The target was a putative Se/S carrier protein-like domain-containing protein, or possibly one domain of it. Its site was a largely helical surface bordered by loops, and the binder was a nanobody.

Target sequence: MKKEYVLAFSSFYKASYAQEKLAEHGMRAAVRKLPPELMKSCGYALYLVTSSIQSAADILEKNEIDFRGAYEIGDTGGKNVYRRVL

Starting nanobody: QVQLQESGGGLVQPGGSLRLSCAASGFTISKAFMSWVRQAPGEGREWVSSILGPRGTTKYADSVKGRFTIARDNVKNTLYLLMDSLKSDDTAVYYCARIEIRGRNFHFSWGQGTQVTVSS

Structure prediction before any mutation:
């Protein structure tokens, strides 16, 4: 079952590079500003729909791309909620 | 060993066009994270456009979207920026950059820059 995730990055360039590496493995993602609920971290977010967030993390680790966290996006009362999963 | 040499800048009228070139050596441009970055007088550097890796994914700053086109010639190992509908706000030194990202570290290799001046 595919779910929606946010990966948090410290910079636009790192998020963009991560997006490209995921795309090379068939994983489509979008680079956007970090959502307000996660604003304690400066930077950019990679929005990703996948059945395996661990696969995305493994691809990034293989390419030496760190990220600050991965969050599963849920919906409560019409508002996004974020649960840290990595 | 990595060298980036920009050319093609100049003086143009508003609404005009220019093509910038960046000849690269010491690495294969088709595998690299390449960007154009500009710096107006008295300002910090502003990201303009990127083309990434073998897939050639392109990205543009909102301020240039629809007017600028990033491209590369992998045979000549050369990066291009095609600039159309130029405005006075586009006046800047334009730099070609190669970006390497390994974990928490960035390494930017920069060219010398080429001046673009848009004035009537």
């Amino acid at each position: 079952m595919k779910k929606e995730y946010v990966l948090a990055f410290s910079s636009f360039y790192k998020a963009s590079y991560a997006q490209e590496k995921l795309a090379e493995h068939g994983m489509r993602a979008a680079v956007r500003k970090l959502p307000p609920e996660l604003m304690k971290s400066c930077g950019y977010a990679l929005y990703l729909v996948t059945s395996s967030i661990q696969s995305a993390a493994d691809i990034l680790e293989k390419n030496e791309i760190d990220f600050r966290g991965a969050y599963e996006i849920g919906d409560t009362g019409g508002k996004n909620v974020y649960r840290r999963v990595l | 060993q990595v060298q980036l040499q920009e050319s093609g800048g100049g003086l143009v009228q508003p609404g005009g066009s220019l093509r910038l070139s960046c000849a690269a050596s010491g690495f294969t441009i088709s595998k690299a994270f390449m960007s154009w970055v500009r710096q107006a007088p008295g300002e910090g550097r502003e990201w303009v456009s990127s083309i990434l890796g073998p897939r050639g994914t392109t990205k543009y700053a909102d301020s240039v979207k629809g007017r600028f086109t990033i491209a590369r010639d992998n045979v000549k190992n050369t990066l291009y920026l095609l600039m159309d509908s130029l405005k006075s706000d586009d006046t800047a030194v334009y730099y070609c950059a190669r970006i390497e990202i390994r974990g928490r570290n960035f390494h930017f290799s920069w060219g010398q820059g080429t001046q673009v001046t848009v004035s009537s």

The site offered aromatic side chains at target Phe12, Tyr13 and Tyr17, a basic one at Lys14, and acidic ones at Glu20, Glu24 and the loop residues Glu64 and Asp66. All three of the nanobody's binding loops (CDRs) met the target, as did its framework residue Trp47. Numbering here is sequential along each chain and follows no antibody scheme. All structures and binding effects were predicted by computation, and none was measured. Each trial changed the best nanobody so far, called the parent, and was compared with it.

Trial 1 made p.Phe33Tyr in CDR1, where the phenylalanine lay against target Tyr13, Ser16 and Tyr17. The calculation disfavored the substitution, and the parent was kept. No reliable binding arrangement emerged, so poor accommodation of the added hydroxyl was only a possible explanation.

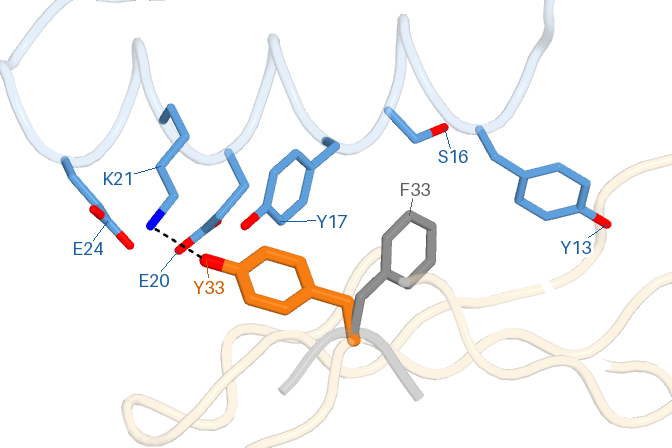
Binder p.Phe33Tyr, with the old side chain gray, the new one orange, and target residues including Tyr13, Ser16 and Tyr17 blue. Only one of the repeated predictions is pictured each time, with dashes for its possible hydrogen bonds; the text follows the consensus of the predictions, so the two can differ.

Trial 2 combined p.Ala32Ser in CDR1 with p.Gly103Arg in CDR3. The alanine had no lasting target contact, while the glycine's backbone hydrogen-bonded to target Lys14 and Glu64. The modelled interface improved, and both substitutions entered the parent. Binder Ser32 also lacked a lasting contact, and Arg103 kept a backbone hydrogen bond to target Glu64. Binder Arg104 came against target Glu64, and binder Phe106 left target Ser11. Added positive charge may have suited the acidic loop, but neither substitution could be credited alone.

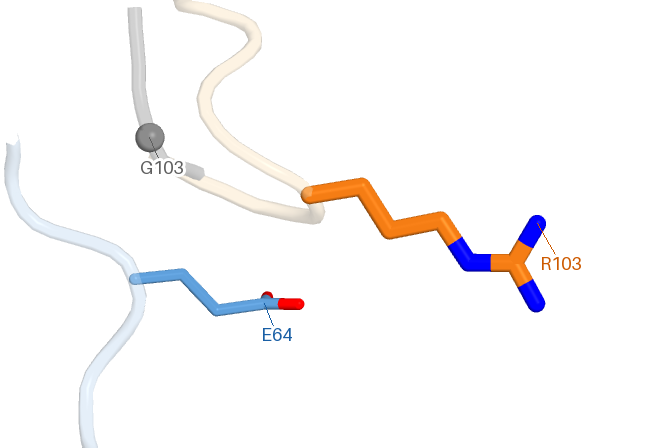
Binder p.Gly103Arg beside target Glu64, with the old binder laid onto the new pose.

Trial 3 tested p.Phe33Val, replacing the ring that touched target Tyr13, Ser16 and Tyr17. It was strongly disfavored and was dropped. The nanobody could not be placed with confidence, perhaps because valine was too short to cover that aromatic patch.

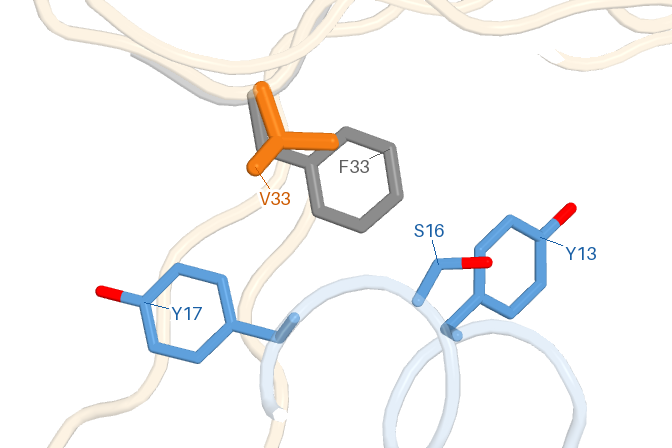
Binder p.Phe33Val among target Tyr13, Ser16 and Tyr17.

Trial 4 paired p.Lys59Ser in CDR2 with p.Phe106Trp in CDR3. The lysine rested on target Ser16 and hydrogen-bonded to Gln19, and the phenylalanine lay against target Tyr13 and Lys14. The modelled interface deteriorated sharply, leaving the parent unchanged. No dependable complex was predicted. Serine's short reach, tryptophan's bulk or both could have been responsible.

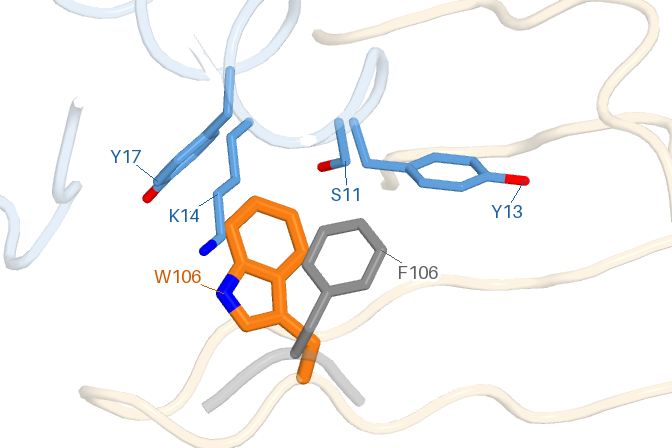
Binder p.Phe106Trp near target Ser11, Tyr13, Lys14 and Tyr17.

Trial 5 made p.Thr57Asn and p.Lys59His in CDR2. The threonine hydrogen-bonded to target Glu20, and the lysine engaged target Ser16 and Gln19. The pair was disfavored by the calculation and set aside. Its geometry was uncertain. Both new side chains were polar, but either might have held its hydrogen-bonding groups at an unsuitable distance or angle.

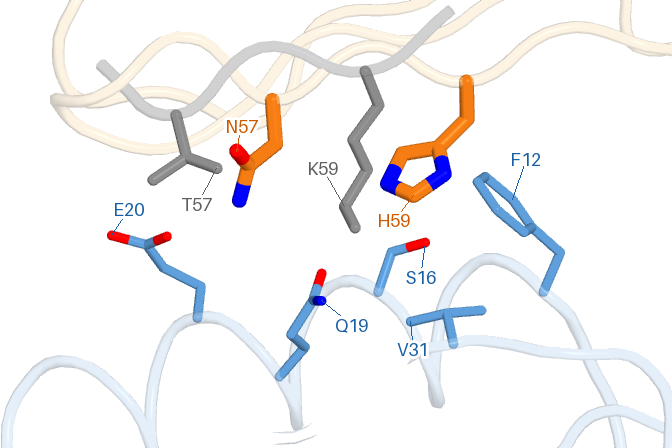
Binder p.Thr57Asn and p.Lys59His near target Ser16, Gln19 and Glu20.

Trial 6 introduced p.Arg104Gly in CDR3, where the arginine formed salt bridges with target Glu61 and Asp66 and leaned on Glu64 and Asp66. The modelled interface deteriorated, so arginine stayed. No convincing pose was found. Glycine removed a charge complementary to the acidic loop and may also have made CDR3 more flexible.

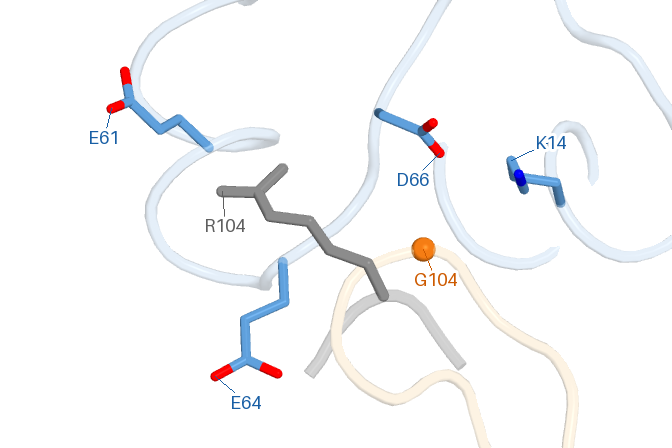
Binder p.Arg104Gly with target Lys14, Glu61, Glu64 and Asp66.

Trial 7 made p.Phe106Glu, exchanging the ring that touched target Tyr13 and Lys14 for an acidic side chain. The calculation strongly favored this variant, which became the parent. The glutamate hydrogen-bonded to target Ser11 and lay against Lys14. Binder Ile101 gained contact with target Tyr13, and binder Arg103 gained a salt bridge to target Glu61 and a backbone pairing with Glu64, although binder Arg104 lost its packing on the acidic loop. A carboxylate probably suited the neighboring hydroxyl and positive charge better than a hydrophobic ring had.

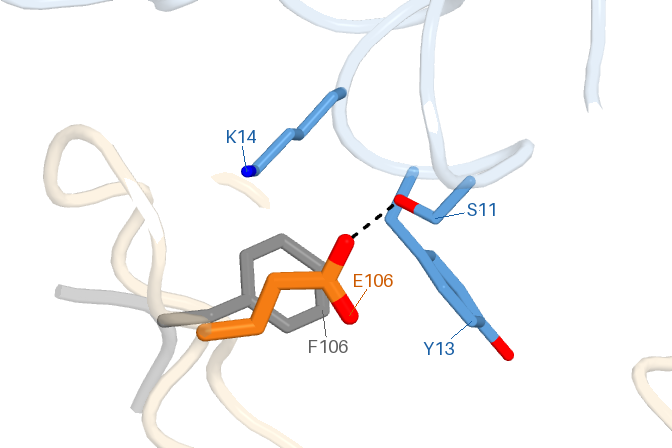
Binder p.Phe106Glu beside target Ser11, Tyr13 and Lys14.

Trial 8 tested p.Arg103Gly. This arginine formed salt bridges with target Glu61 and Asp66, touched Glu64 and Asp66, and shared a backbone hydrogen bond with Glu64. The modelled interface improved, and glycine was carried forward. Its backbone hydrogen-bonded to those of target Glu64 and Asp66, while binder Ile101 and Glu106 lost contact with target Tyr13 and Lys14, respectively. In this parent, the backbone fit allowed by glycine apparently mattered more than the salt bridges.

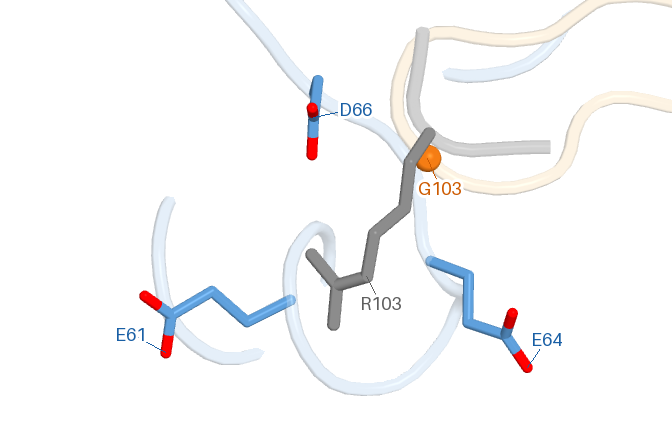
Binder p.Arg103Gly with target Glu61, Glu64 and Asp66.

Trial 9 made p.Phe108Ile in CDR3, where the ring rested on target Tyr13. The modelled interface was rated about the same, and the parent was retained. Isoleucine still touched target Tyr13, joined by binder Ile101 and Glu106, and binder Arg55 gained a hydrogen bond to the backbone of target Ala23. An aromatic ring therefore seemed dispensable here.

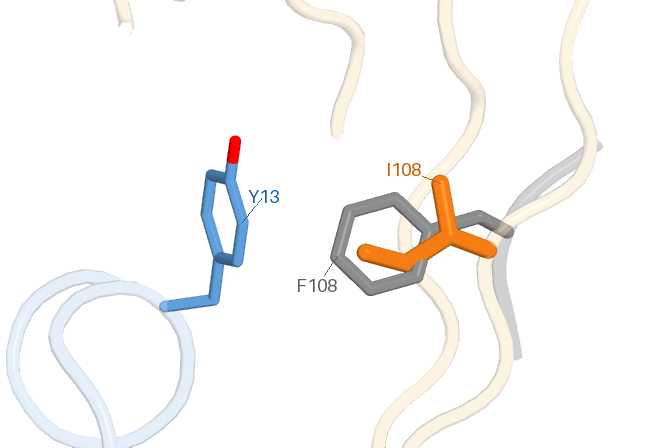
Binder p.Phe108Ile next to target Tyr13.

Trial 10 combined p.Gly103Asn with p.Phe108Leu. The glycine paired with the backbone of target Glu64 and Asp66, and the phenylalanine contacted target Tyr13. The calculation strongly disfavored the combination, and neither change was kept. The asparagine retained a backbone hydrogen bond only to target Glu64, and the leucine merely grazed target Tyr13. Binder Arg104 traded its backbone bond to target Asp66 for one to Glu64 and a salt bridge with Glu61. A shifted loop, looser packing or both may have contributed.

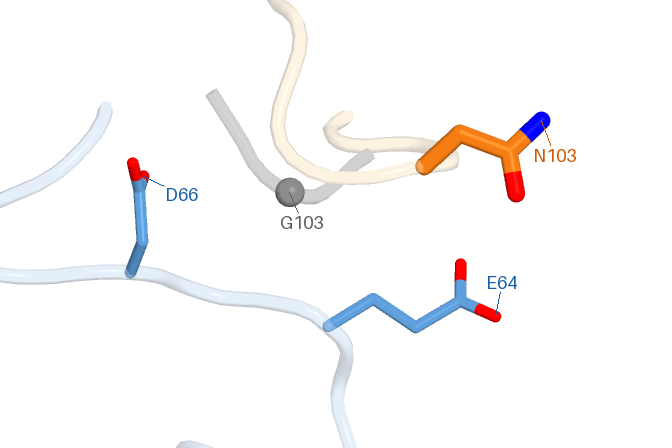
Binder p.Gly103Asn beside target Glu64 and Asp66.

Trial 11 introduced p.Thr57His at the CDR2 position that hydrogen-bonded to target Glu20. The modelled interface deteriorated, and threonine remained. Histidine only brushed target Gln19 and Glu20, and binder Arg55 lost its packing and salt bridge with that glutamate. The larger ring probably disturbed the polar network around it.

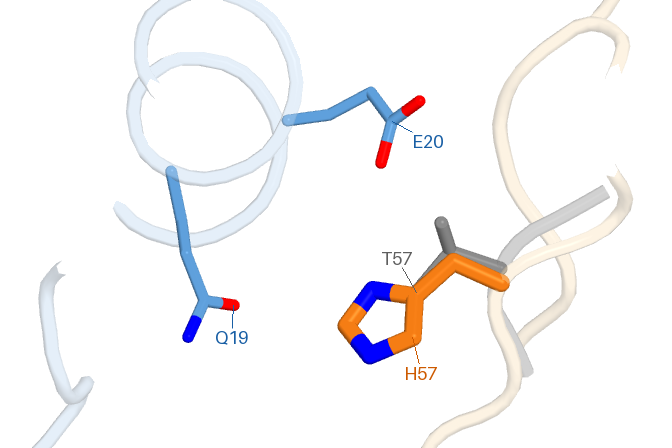
Binder p.Thr57His near target Gln19 and Glu20.

Trial 12 made p.Leu52Arg in CDR2, where the leucine lay against target Glu20. This was strongly disfavored by the calculation and discarded. No trustworthy pose resulted. Despite the opposite charge nearby, a long, charged side chain may not have fitted a space suited to a compact hydrophobic one.

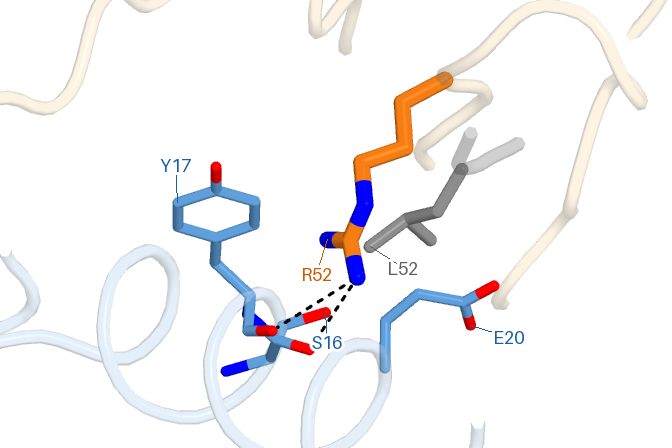
Binder p.Leu52Arg among target Ser16, Tyr17 and Glu20.

Trial 13 tested p.Phe33Ile at the ring spanning target Tyr13, Ser16 and Tyr17. The modelled interface deteriorated greatly, so the parent stood. Isoleucine reached only target Tyr17, while binder Leu52 shifted from target Glu20 to Ser16 and binder Ile101 lost target Ile65. Together with the valine and tyrosine variants, this suggested a need for a broad, flat ring without a polar tip.

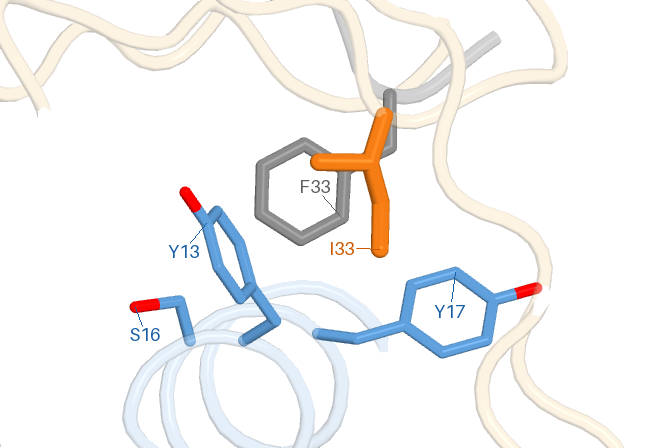
Binder p.Phe33Ile with target Tyr13, Ser16 and Tyr17.

Trial 14 made p.Ser35Asp in CDR1, where the serine had only glancing contact with target Tyr13. The calculation strongly disfavored it, and serine was kept. The complex was too uncertain to show why, though burying a charge without a partner would be costly.

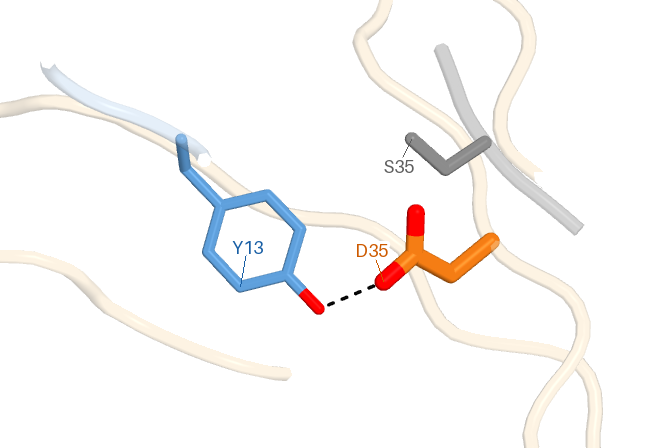
Binder p.Ser35Asp near target Tyr13.

Trial 15 paired p.Pro54Ala in CDR2 with p.Gly103Ala. The proline scarcely reached target Glu24, and the glycine bonded to the backbone of target Glu64 and Asp66. The modelled interface deteriorated, and the pair was dropped. Binder Ala54 made no persistent contact, Ala103 kept a backbone bond only to target Glu64, and binder Arg104 rearranged as in trial 10. That recurrence suggested that even a methyl group at position 103 altered the loop's fit, although losing proline's rigidity could also have mattered.

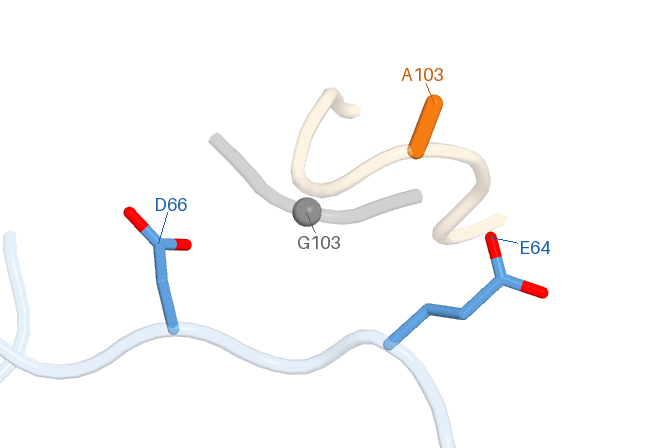
Binder p.Gly103Ala alongside target Glu64 and Asp66.

Trial 16 introduced p.Ser35Arg at the serine that skimmed target Tyr13. It was heavily disfavored, and the parent was unchanged. No reliable placement was obtained. Since both charges fared badly here, the position probably needed a small, neutral residue.

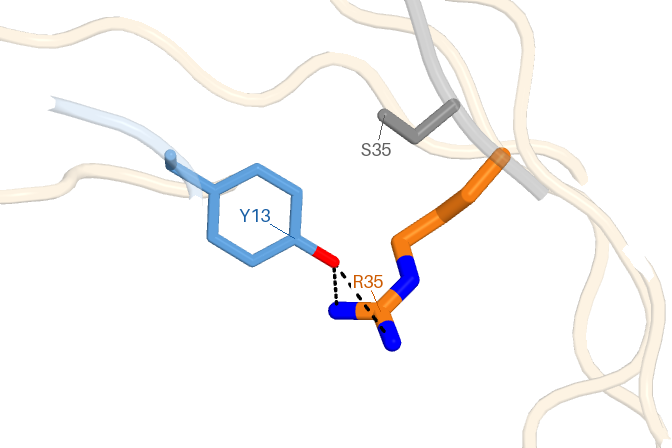
Binder p.Ser35Arg next to target Tyr13.

Trial 17 made p.Lys59Tyr, replacing the lysine that touched target Ser16 and hydrogen-bonded to Gln19. The modelled interface deteriorated markedly, and lysine stayed. Tyrosine nevertheless contacted target Phe12, Ser16 and Gln19, hydrogen-bonding to Gln19 and the Ser16 backbone. These local contacts did not explain the result. The cost may have arisen elsewhere: binder Phe33 lost target Ser16, binder Ile101 lost target Ile65, and binder Gly103 lost its bond to target Asp66.

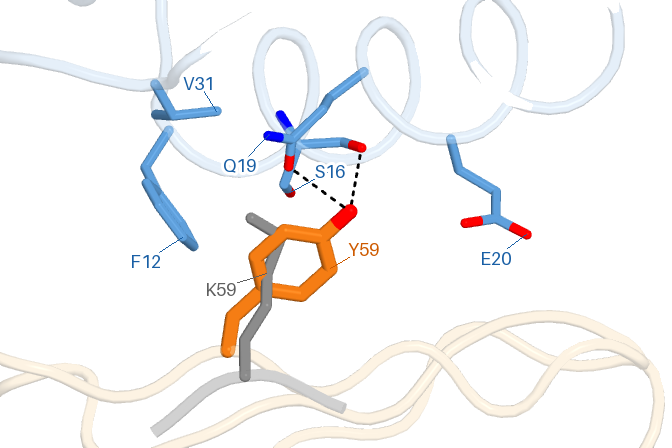
Binder p.Lys59Tyr near target Phe12, Ser16 and Gln19.

Trial 18 combined p.Leu52Ile with p.Phe108Ile, at positions touching target Glu20 and Tyr13, respectively. The calculation favored the pair, and both were adopted. Binder Ile52 contacted target Ser16 as well as Glu20, and binder Ile108 stayed on target Tyr13. As in trial 9, binder Arg55 bonded to the backbone of target Ala23 and binder Ile101 regained target Tyr13. Because p.Phe108Ile alone had been neutral in the same parent, the gain probably came from isoleucine's differently branched shape at position 52, alone or in combination.

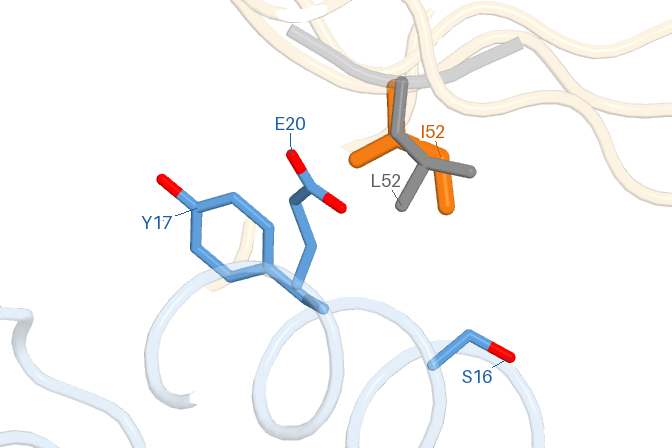
Binder p.Leu52Ile among target Ser16, Tyr17 and Glu20.

This variant was the best overall, carrying p.Ala32Ser, p.Leu52Ile, p.Phe106Glu and p.Phe108Ile. It was strongly favored over the start, and its interface was predicted with confidence.

Final nanobody: QVQLQESGGGLVQPGGSLRLSCAASGFTISKSFMSWVRQAPGEGREWVSSIIGPRGTTKYADSVKGRFTIARDNVKNTLYLLMDSLKSDDTAVYYCARIEIRGRNEHISWGQGTQVTVSS

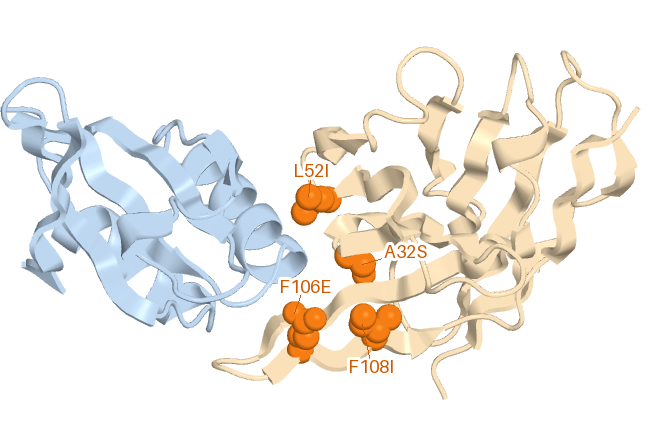
The whole final complex, with the target pale blue, the binder pale orange and the side chains that differ from the start as orange spheres.

Against this target, the predictions favored hydrophobic cover for the aromatic patch, supplied by binder Phe33, Trp47, Ile99, Ile101 and either isoleucine or phenylalanine at 108. Beside it, they favored a compact, branched binder Ile52, with binder Arg55 and Thr57 engaging target Glu20 and binder Lys59 reaching target Gln19. In CDR3, they preferred an acidic Glu106 near target Ser11 and Lys14, and binder Gly103 and Arg104 for close backbone pairing and complementary charge along the acidic loop.

The changes to avoid, according to the predictions, were aliphatic residues or tyrosine at binder position 33, charge at 35, arginine at 52, histidine at 57, tyrosine at 59 and glycine at 104. Once binder Glu106 was present, the calculation also preferred glycine at 103 to every tested variant with a side chain there.